# Shaping a nanobody against a beetle peptidase domain

The target is a peptidase A2 domain-containing protein from the Japanese beetle, Popillia japonica, possibly just one domain of it. The binding site combines several strands and loops with the chain's N-terminal stretch.

Target sequence: MFGGMPRGRSPPVGAALNTIEATETPAIKLLVHECINLALIDTGASRTLVRSKWITGPTTSIPAMQLRLAAGNQTIRTDQQGTLDARTTTGVHFQCPAIPVEDLQADIILGVSWLIEQQDVIDLTRGCIHIGREQRQTIHFCR

Starting nanobody: QVQLQESGGGLVQAGGSLRLSCAASGNSFALRAAGWYRQAPGKEREFVAAILENGETFYADSVKGRFTISRDNAKNTVYLQMNSLKPEDTAVYYCASLDFDYWGQGTQVTVSS

All structures and binding effects here are computed, not measured, and may be mistaken. Numbering is sequential along each chain, without an antibody numbering scheme. Mutations are always in the binder, and target residues are marked as such. Each mutant is compared with the baseline, the best design so far.

## The CDR2 and CDR3 surfaces

Problem: Binder A50 in CDR2 lies against target F2, and L98 in CDR3 against target I36. What follows from A to Q at position 50 with L to Q at position 98?

Solution: The pair is predicted to be very harmful. No reliable pose emerges. Both mutations put polar amides against hydrophobic partners, a plausible cost, though their effects cannot be separated.

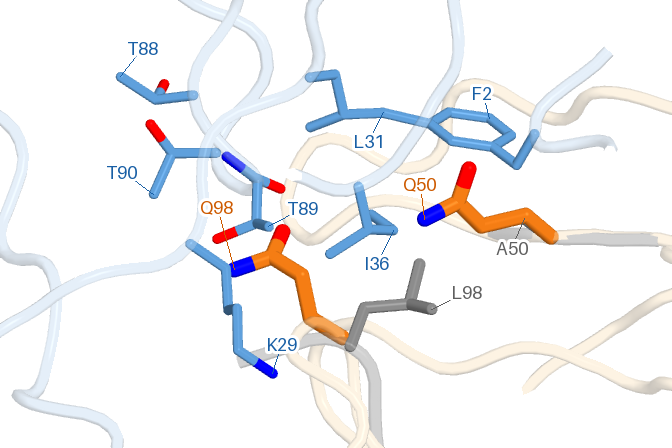
A to Q at position 50 and L to Q at position 98, overlaid on the baseline pose near target F2 and I36, with old side chains gray, new ones orange and target residues blue. Each close-up shows one of several predicted models, with close polar atoms joined by dashes; the discussion ignores those that don't recur across predictions.

Problem: What is the effect of E to G at position 56 with F to Y at position 100?

Solution: This mutant is predicted to be harmless, but no better, so the baseline stays. Position 56 gives up its salt bridge to target R87, and Y100 keeps target H140 while losing C142. The pose shifts, and new contacts, including binder L52 against target R87, may compensate.

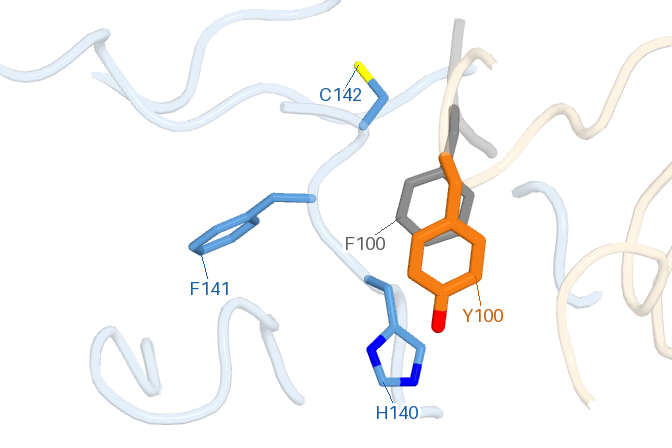
F to Y at position 100, beside target H140, F141 and C142.

Problem: Binder E53 touches target T90 and forms a backbone hydrogen bond with target T89. How does E to T at position 53 fare?

Solution: It is predicted to be very harmful, leaving no dependable pose. Threonine branches close to the backbone and may disfavor the conformation that this hydrogen bond needs.

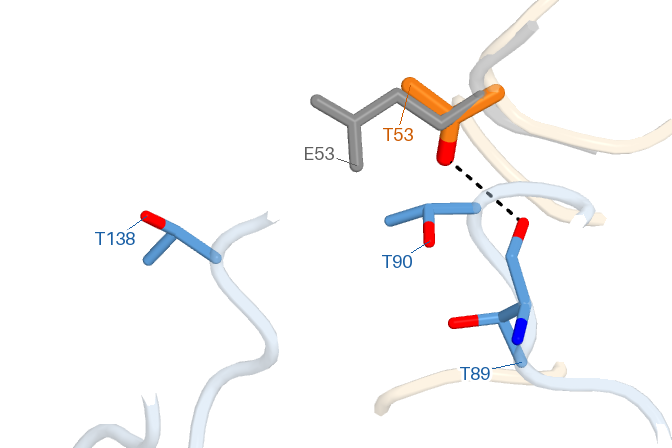
E to T at position 53, near target T89, T90 and T138.

Problem: What happens with L to M at position 52 and L to K at position 98?

Solution: Together they are predicted to be very harmful. The leucines had rested on target F2 and I36, respectively, and the complex now cannot be placed with confidence. A charge beside I36 seems the harsher change, but methionine may contribute.

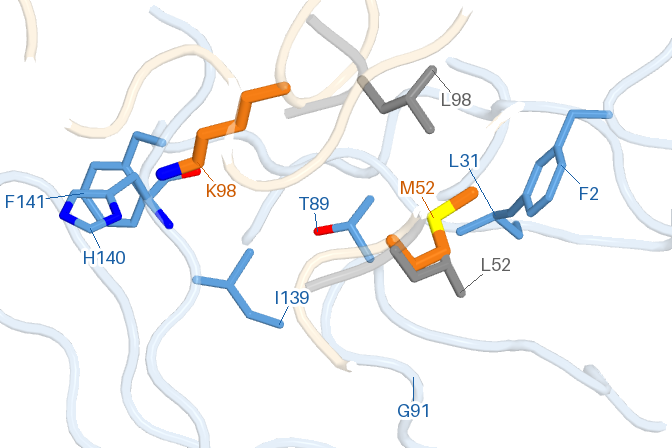
L to M at position 52 and L to K at position 98, overlaid on the baseline pose near target F2, L31 and T89.

Problem: And L to N at position 98 alone?

Solution: The mutation is predicted to be harmless, with no gain to carry forward. N98 makes no lasting target contact. In a shifted pose, binder F100 takes over target I36, and the backbones of binder D99 and F100 hydrogen-bond to target K29. Neighbors can apparently cover for a short, neutral residue here.

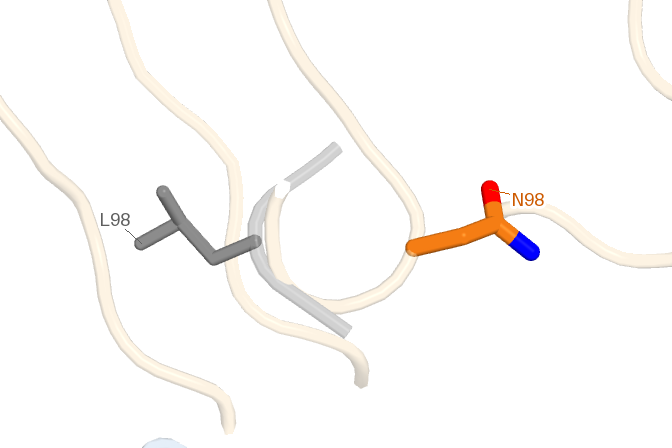
L to N at position 98, with the old binder overlaid on the new pose and no target residue near enough to draw.

## CDR1 and the base of CDR3

Problem: What do F to D at position 29 and R to K at position 32 do in CDR1?

Solution: They are predicted to be harmless overall, and the baseline is unchanged. Position 29 loses its contact with target H140, while neither R32 nor K32 steadily touches the target. The pose moves, bringing binder F58 against target E34, which may offset the loss.

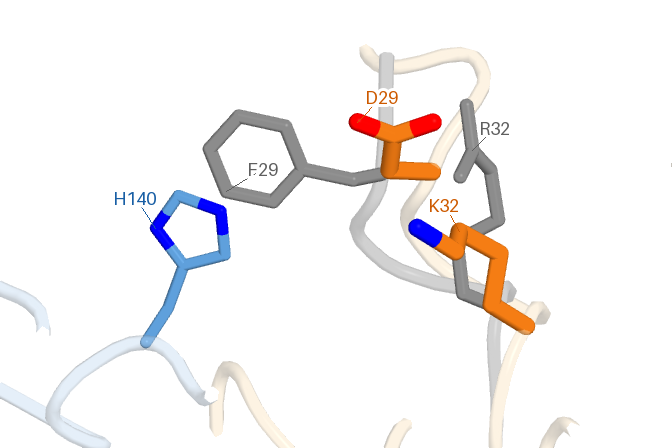
F to D at position 29 and R to K at position 32, with target H140.

Problem: Binder Y102 has no persistent target contact. What comes of Y to G at position 102?

Solution: This is predicted to be helpful and becomes the baseline. G102 also stays clear of the target, but the pose adjusts and binder L52 gains target L31. The contacts explain little; glycine may let CDR3 settle more favorably.

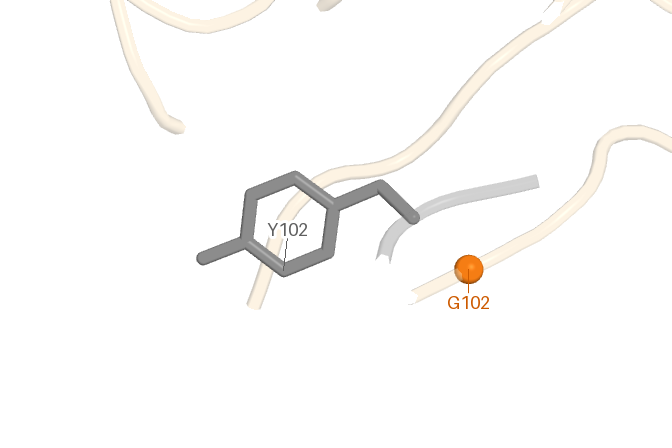
Y to G at position 102, with no target residue near enough to draw.

## Around target F2 and the T89 loop

Problem: How does the baseline respond to F to H at position 58 and F to Y at position 100?

Solution: The combination is predicted to be very harmful, with no trustworthy pose. Binder F58 had covered target F2, and F100 target H140 and C142. Since Y100 was tolerated in another setting, suspicion falls on histidine, a smaller and more polar partner for F2.

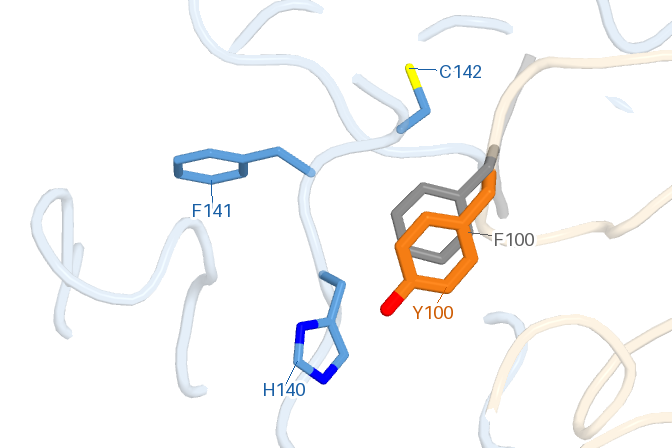
F to Y at position 100, shown with target H140, F141 and C142.

Problem: What about L to V at position 52 with F to L at position 100?

Solution: This mutant is predicted to be very harmful. V52 keeps target T89 and adds G91 but loses L31. L100 loses target H140 and only grazes K29, F141 and C142. Both smaller side chains may leave hydrophobic surface poorly covered.

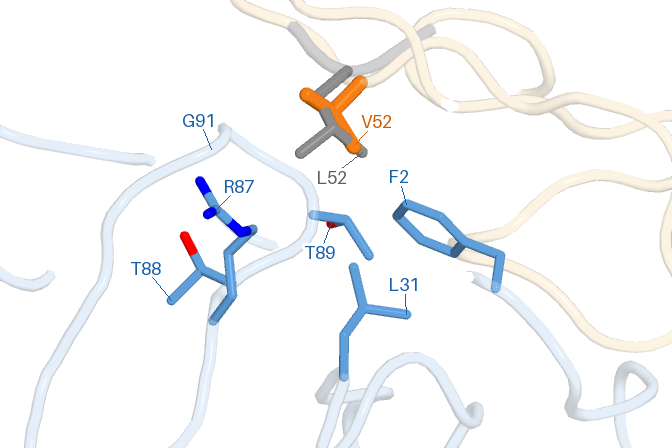
L to V at position 52, near target F2, L31, T89 and G91.

Problem: What results from R to N at position 32 and E to G at position 53?

Solution: The pair is predicted to be helpful, and both enter the baseline. Position 32 still lacks a steady contact. G53 loses the packing on target T90 but keeps the backbone bond to T89, and binder N54 gains a backbone bond to T90. Binder L98 also moves from target I36 to F2. Glycine may ease backbone pairing where threonine hindered it, though N32 could share the credit.

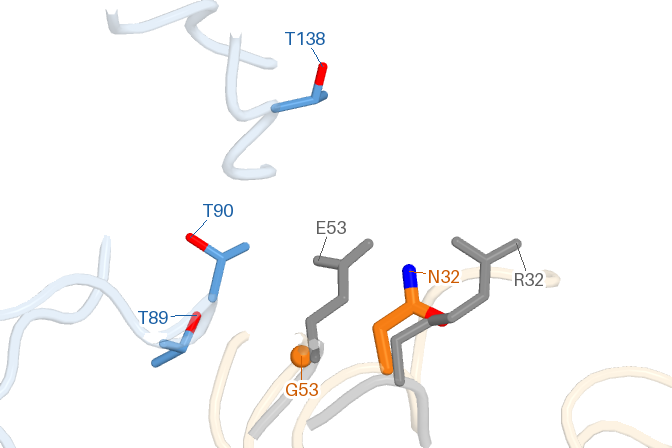
R to N at position 32 and E to G at position 53, near target T89, T90 and T138.

Problem: What is expected of A to S at position 33 with L to E at position 52?

Solution: These mutations are predicted to be very harmful, and no convincing pose remains. Binder A33 had touched target T89, and L52 target F2 and L31. Burying a carboxylate against those hydrophobic residues is the likelier problem, but serine is not tested alone.

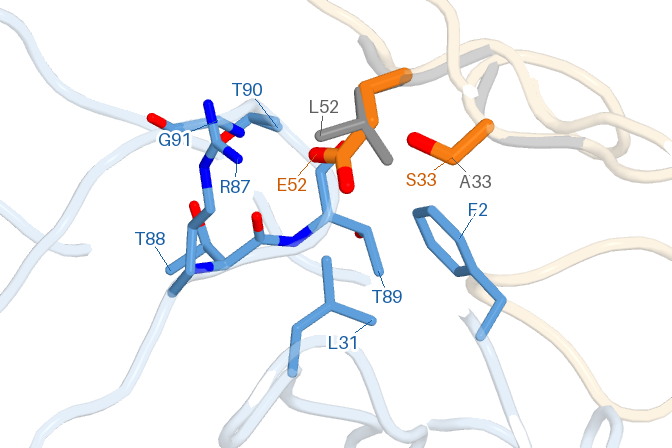
A to S at position 33 and L to E at position 52, overlaid on the baseline pose near target F2, L31 and T89.

## Near the target's C-terminal stretch

Problem: On the current baseline, what does F to D at position 29 do by itself?

Solution: Here it is predicted to be harmful. D29 replaces ring packing on target H140 with a hydrogen bond, and binder L98 loses target F2. The earlier tolerance came with K32 and a shifted pose, so the cost seems to depend on context.

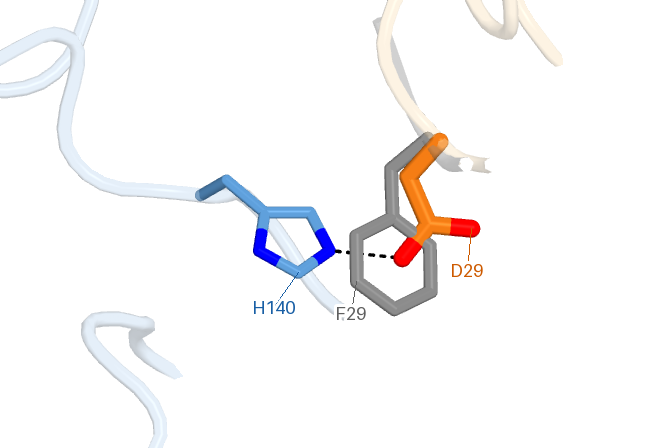
F to D at position 29, beside target H140.

Problem: What happens with D to V at position 101?

Solution: The mutation is predicted to be very harmful, and the pose becomes uncertain. Binder D101 had formed a salt bridge with target K29, touched G8 and C142, and bonded to the C142 backbone. Valine cannot pair with lysine's charge, which probably matters.

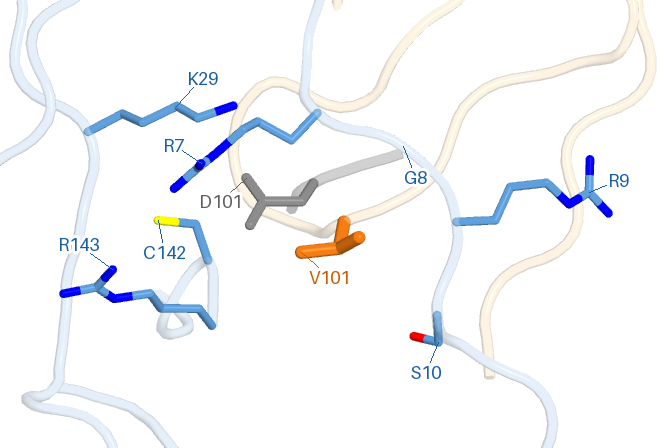
D to V at position 101, near target G8, K29 and C142.

Problem: How do L to Y at position 98 and D to N at position 101 fare?

Solution: They are predicted to be very harmful, again without a reliable pose. Asparagine keeps aspartate's shape but lacks the charge for target K29. Tyrosine may also crowd the space where leucine met target F2, so this does not isolate the salt bridge.

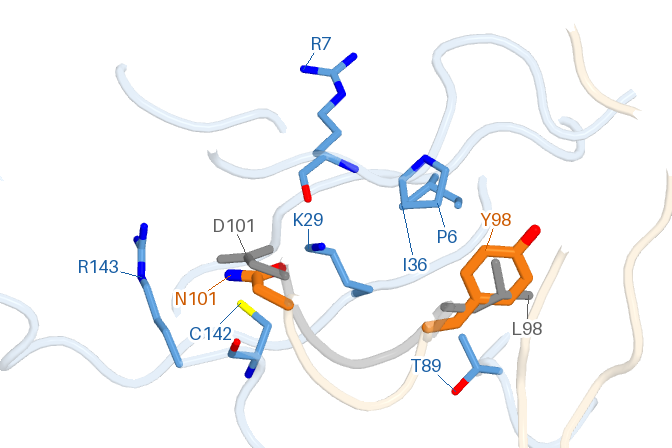
L to Y at position 98 and D to N at position 101, overlaid on the baseline pose near target K29, I36 and C142.

Problem: What does L to K at position 98 do alone?

Solution: Lysine is predicted to be very harmful even unaccompanied. A credible pose is lost where leucine had touched target F2. Given the earlier tolerance of asparagine, the trouble is probably length or positive charge, near hydrophobic residues and target K29.

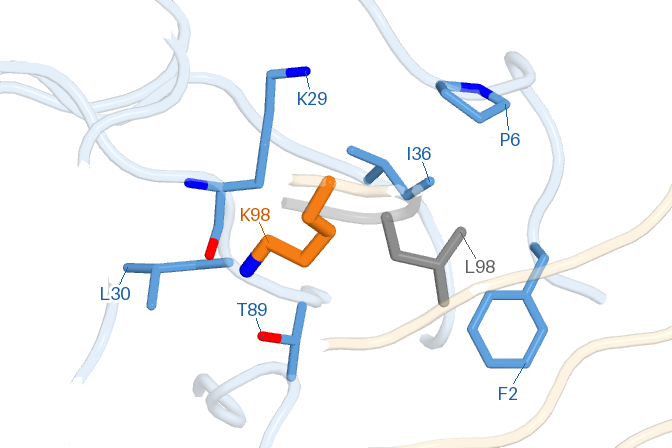
L to K at position 98, overlaid on the baseline pose near target F2, K29 and I36.

## CDR2 beside target E34 and R87

Problem: What follows from S to I at position 28 and F to Y at position 58?

Solution: The pair is predicted to be helpful and forms the new baseline. Position 28 makes no steady contact before or after. Y58 keeps target F2 and adds E34, perhaps because tyrosine offers both a large ring and a polar tip. Binder A30 replaces F29 against target H140, and binder N32 hydrogen-bonds to target T89. Either mutation could drive the gain.

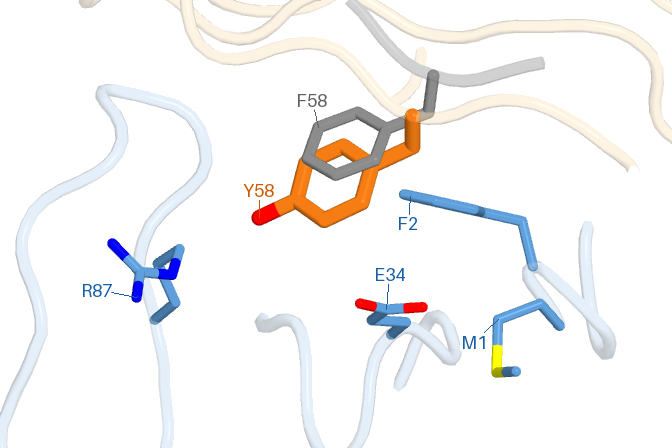
F to Y at position 58, near target F2, E34 and R87.

Problem: What is the effect of L to Y at position 52 with E to Q at position 56?

Solution: This mutant is predicted to be very harmful. Y52 keeps target L31, R87 and G91, adds T89 and hydrogen-bonds to E34, but Q56 loses the salt bridge and merely brushes R87. The pose shifts, separating binder A30 and N32 from target H140 and T89. The bulky ring may displace the binder, since an earlier mutant tolerated losing that salt bridge.

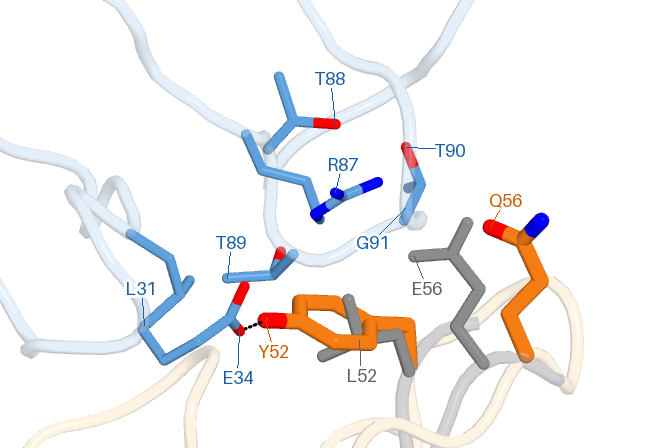
L to Y at position 52 and E to Q at position 56, near target L31, E34, R87 and T89.

## What the target wants

The best design carries I28, N32, G53, Y58 and G102. It is predicted to bind far better than the start, with a confidently modelled interface.

Final nanobody: QVQLQESGGGLVQAGGSLRLSCAASGNIFALNAAGWYRQAPGKEREFVAAILGNGETYYADSVKGRFTISRDNAKNTVYLQMNSLKPEDTAVYYCASLDFDGWGQGTQVTVSS

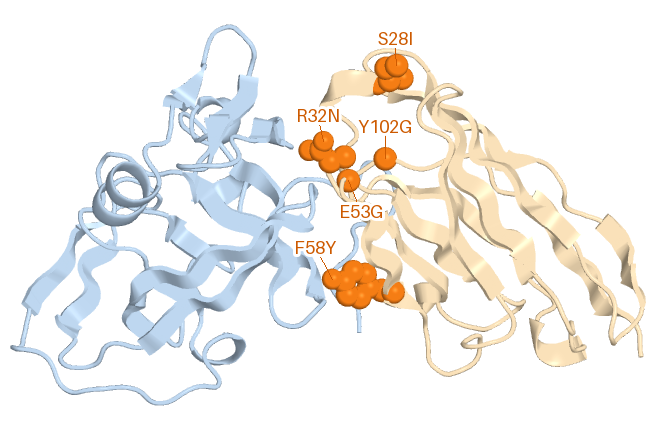
The whole final complex, with the target pale blue, the binder pale orange and side chains that differ from the start as orange spheres.

The predictions favor hydrophobic cover for target F2 from binder F47, A50 and a large aromatic at 58. They favor leucine at 52 against target L31, leucine at 98 near I36, where asparagine is tolerated, and an aromatic at 100 by C142.

Along target T89 and T90, they favor backbone pairing through binder G53 and N54, supported by hydrogen bonds from N32 and D99. An acid at binder 101 suits target K29, while the bridge from binder E56 to target R87 appears more negotiable. Glycine at 102 helps without touching the target.

The predictions argue against threonine at 53, lysine at 98, valine at 101 and, in the later setting, aspartate at 29. Every replacement at 52 fares badly too, although always alongside another mutation.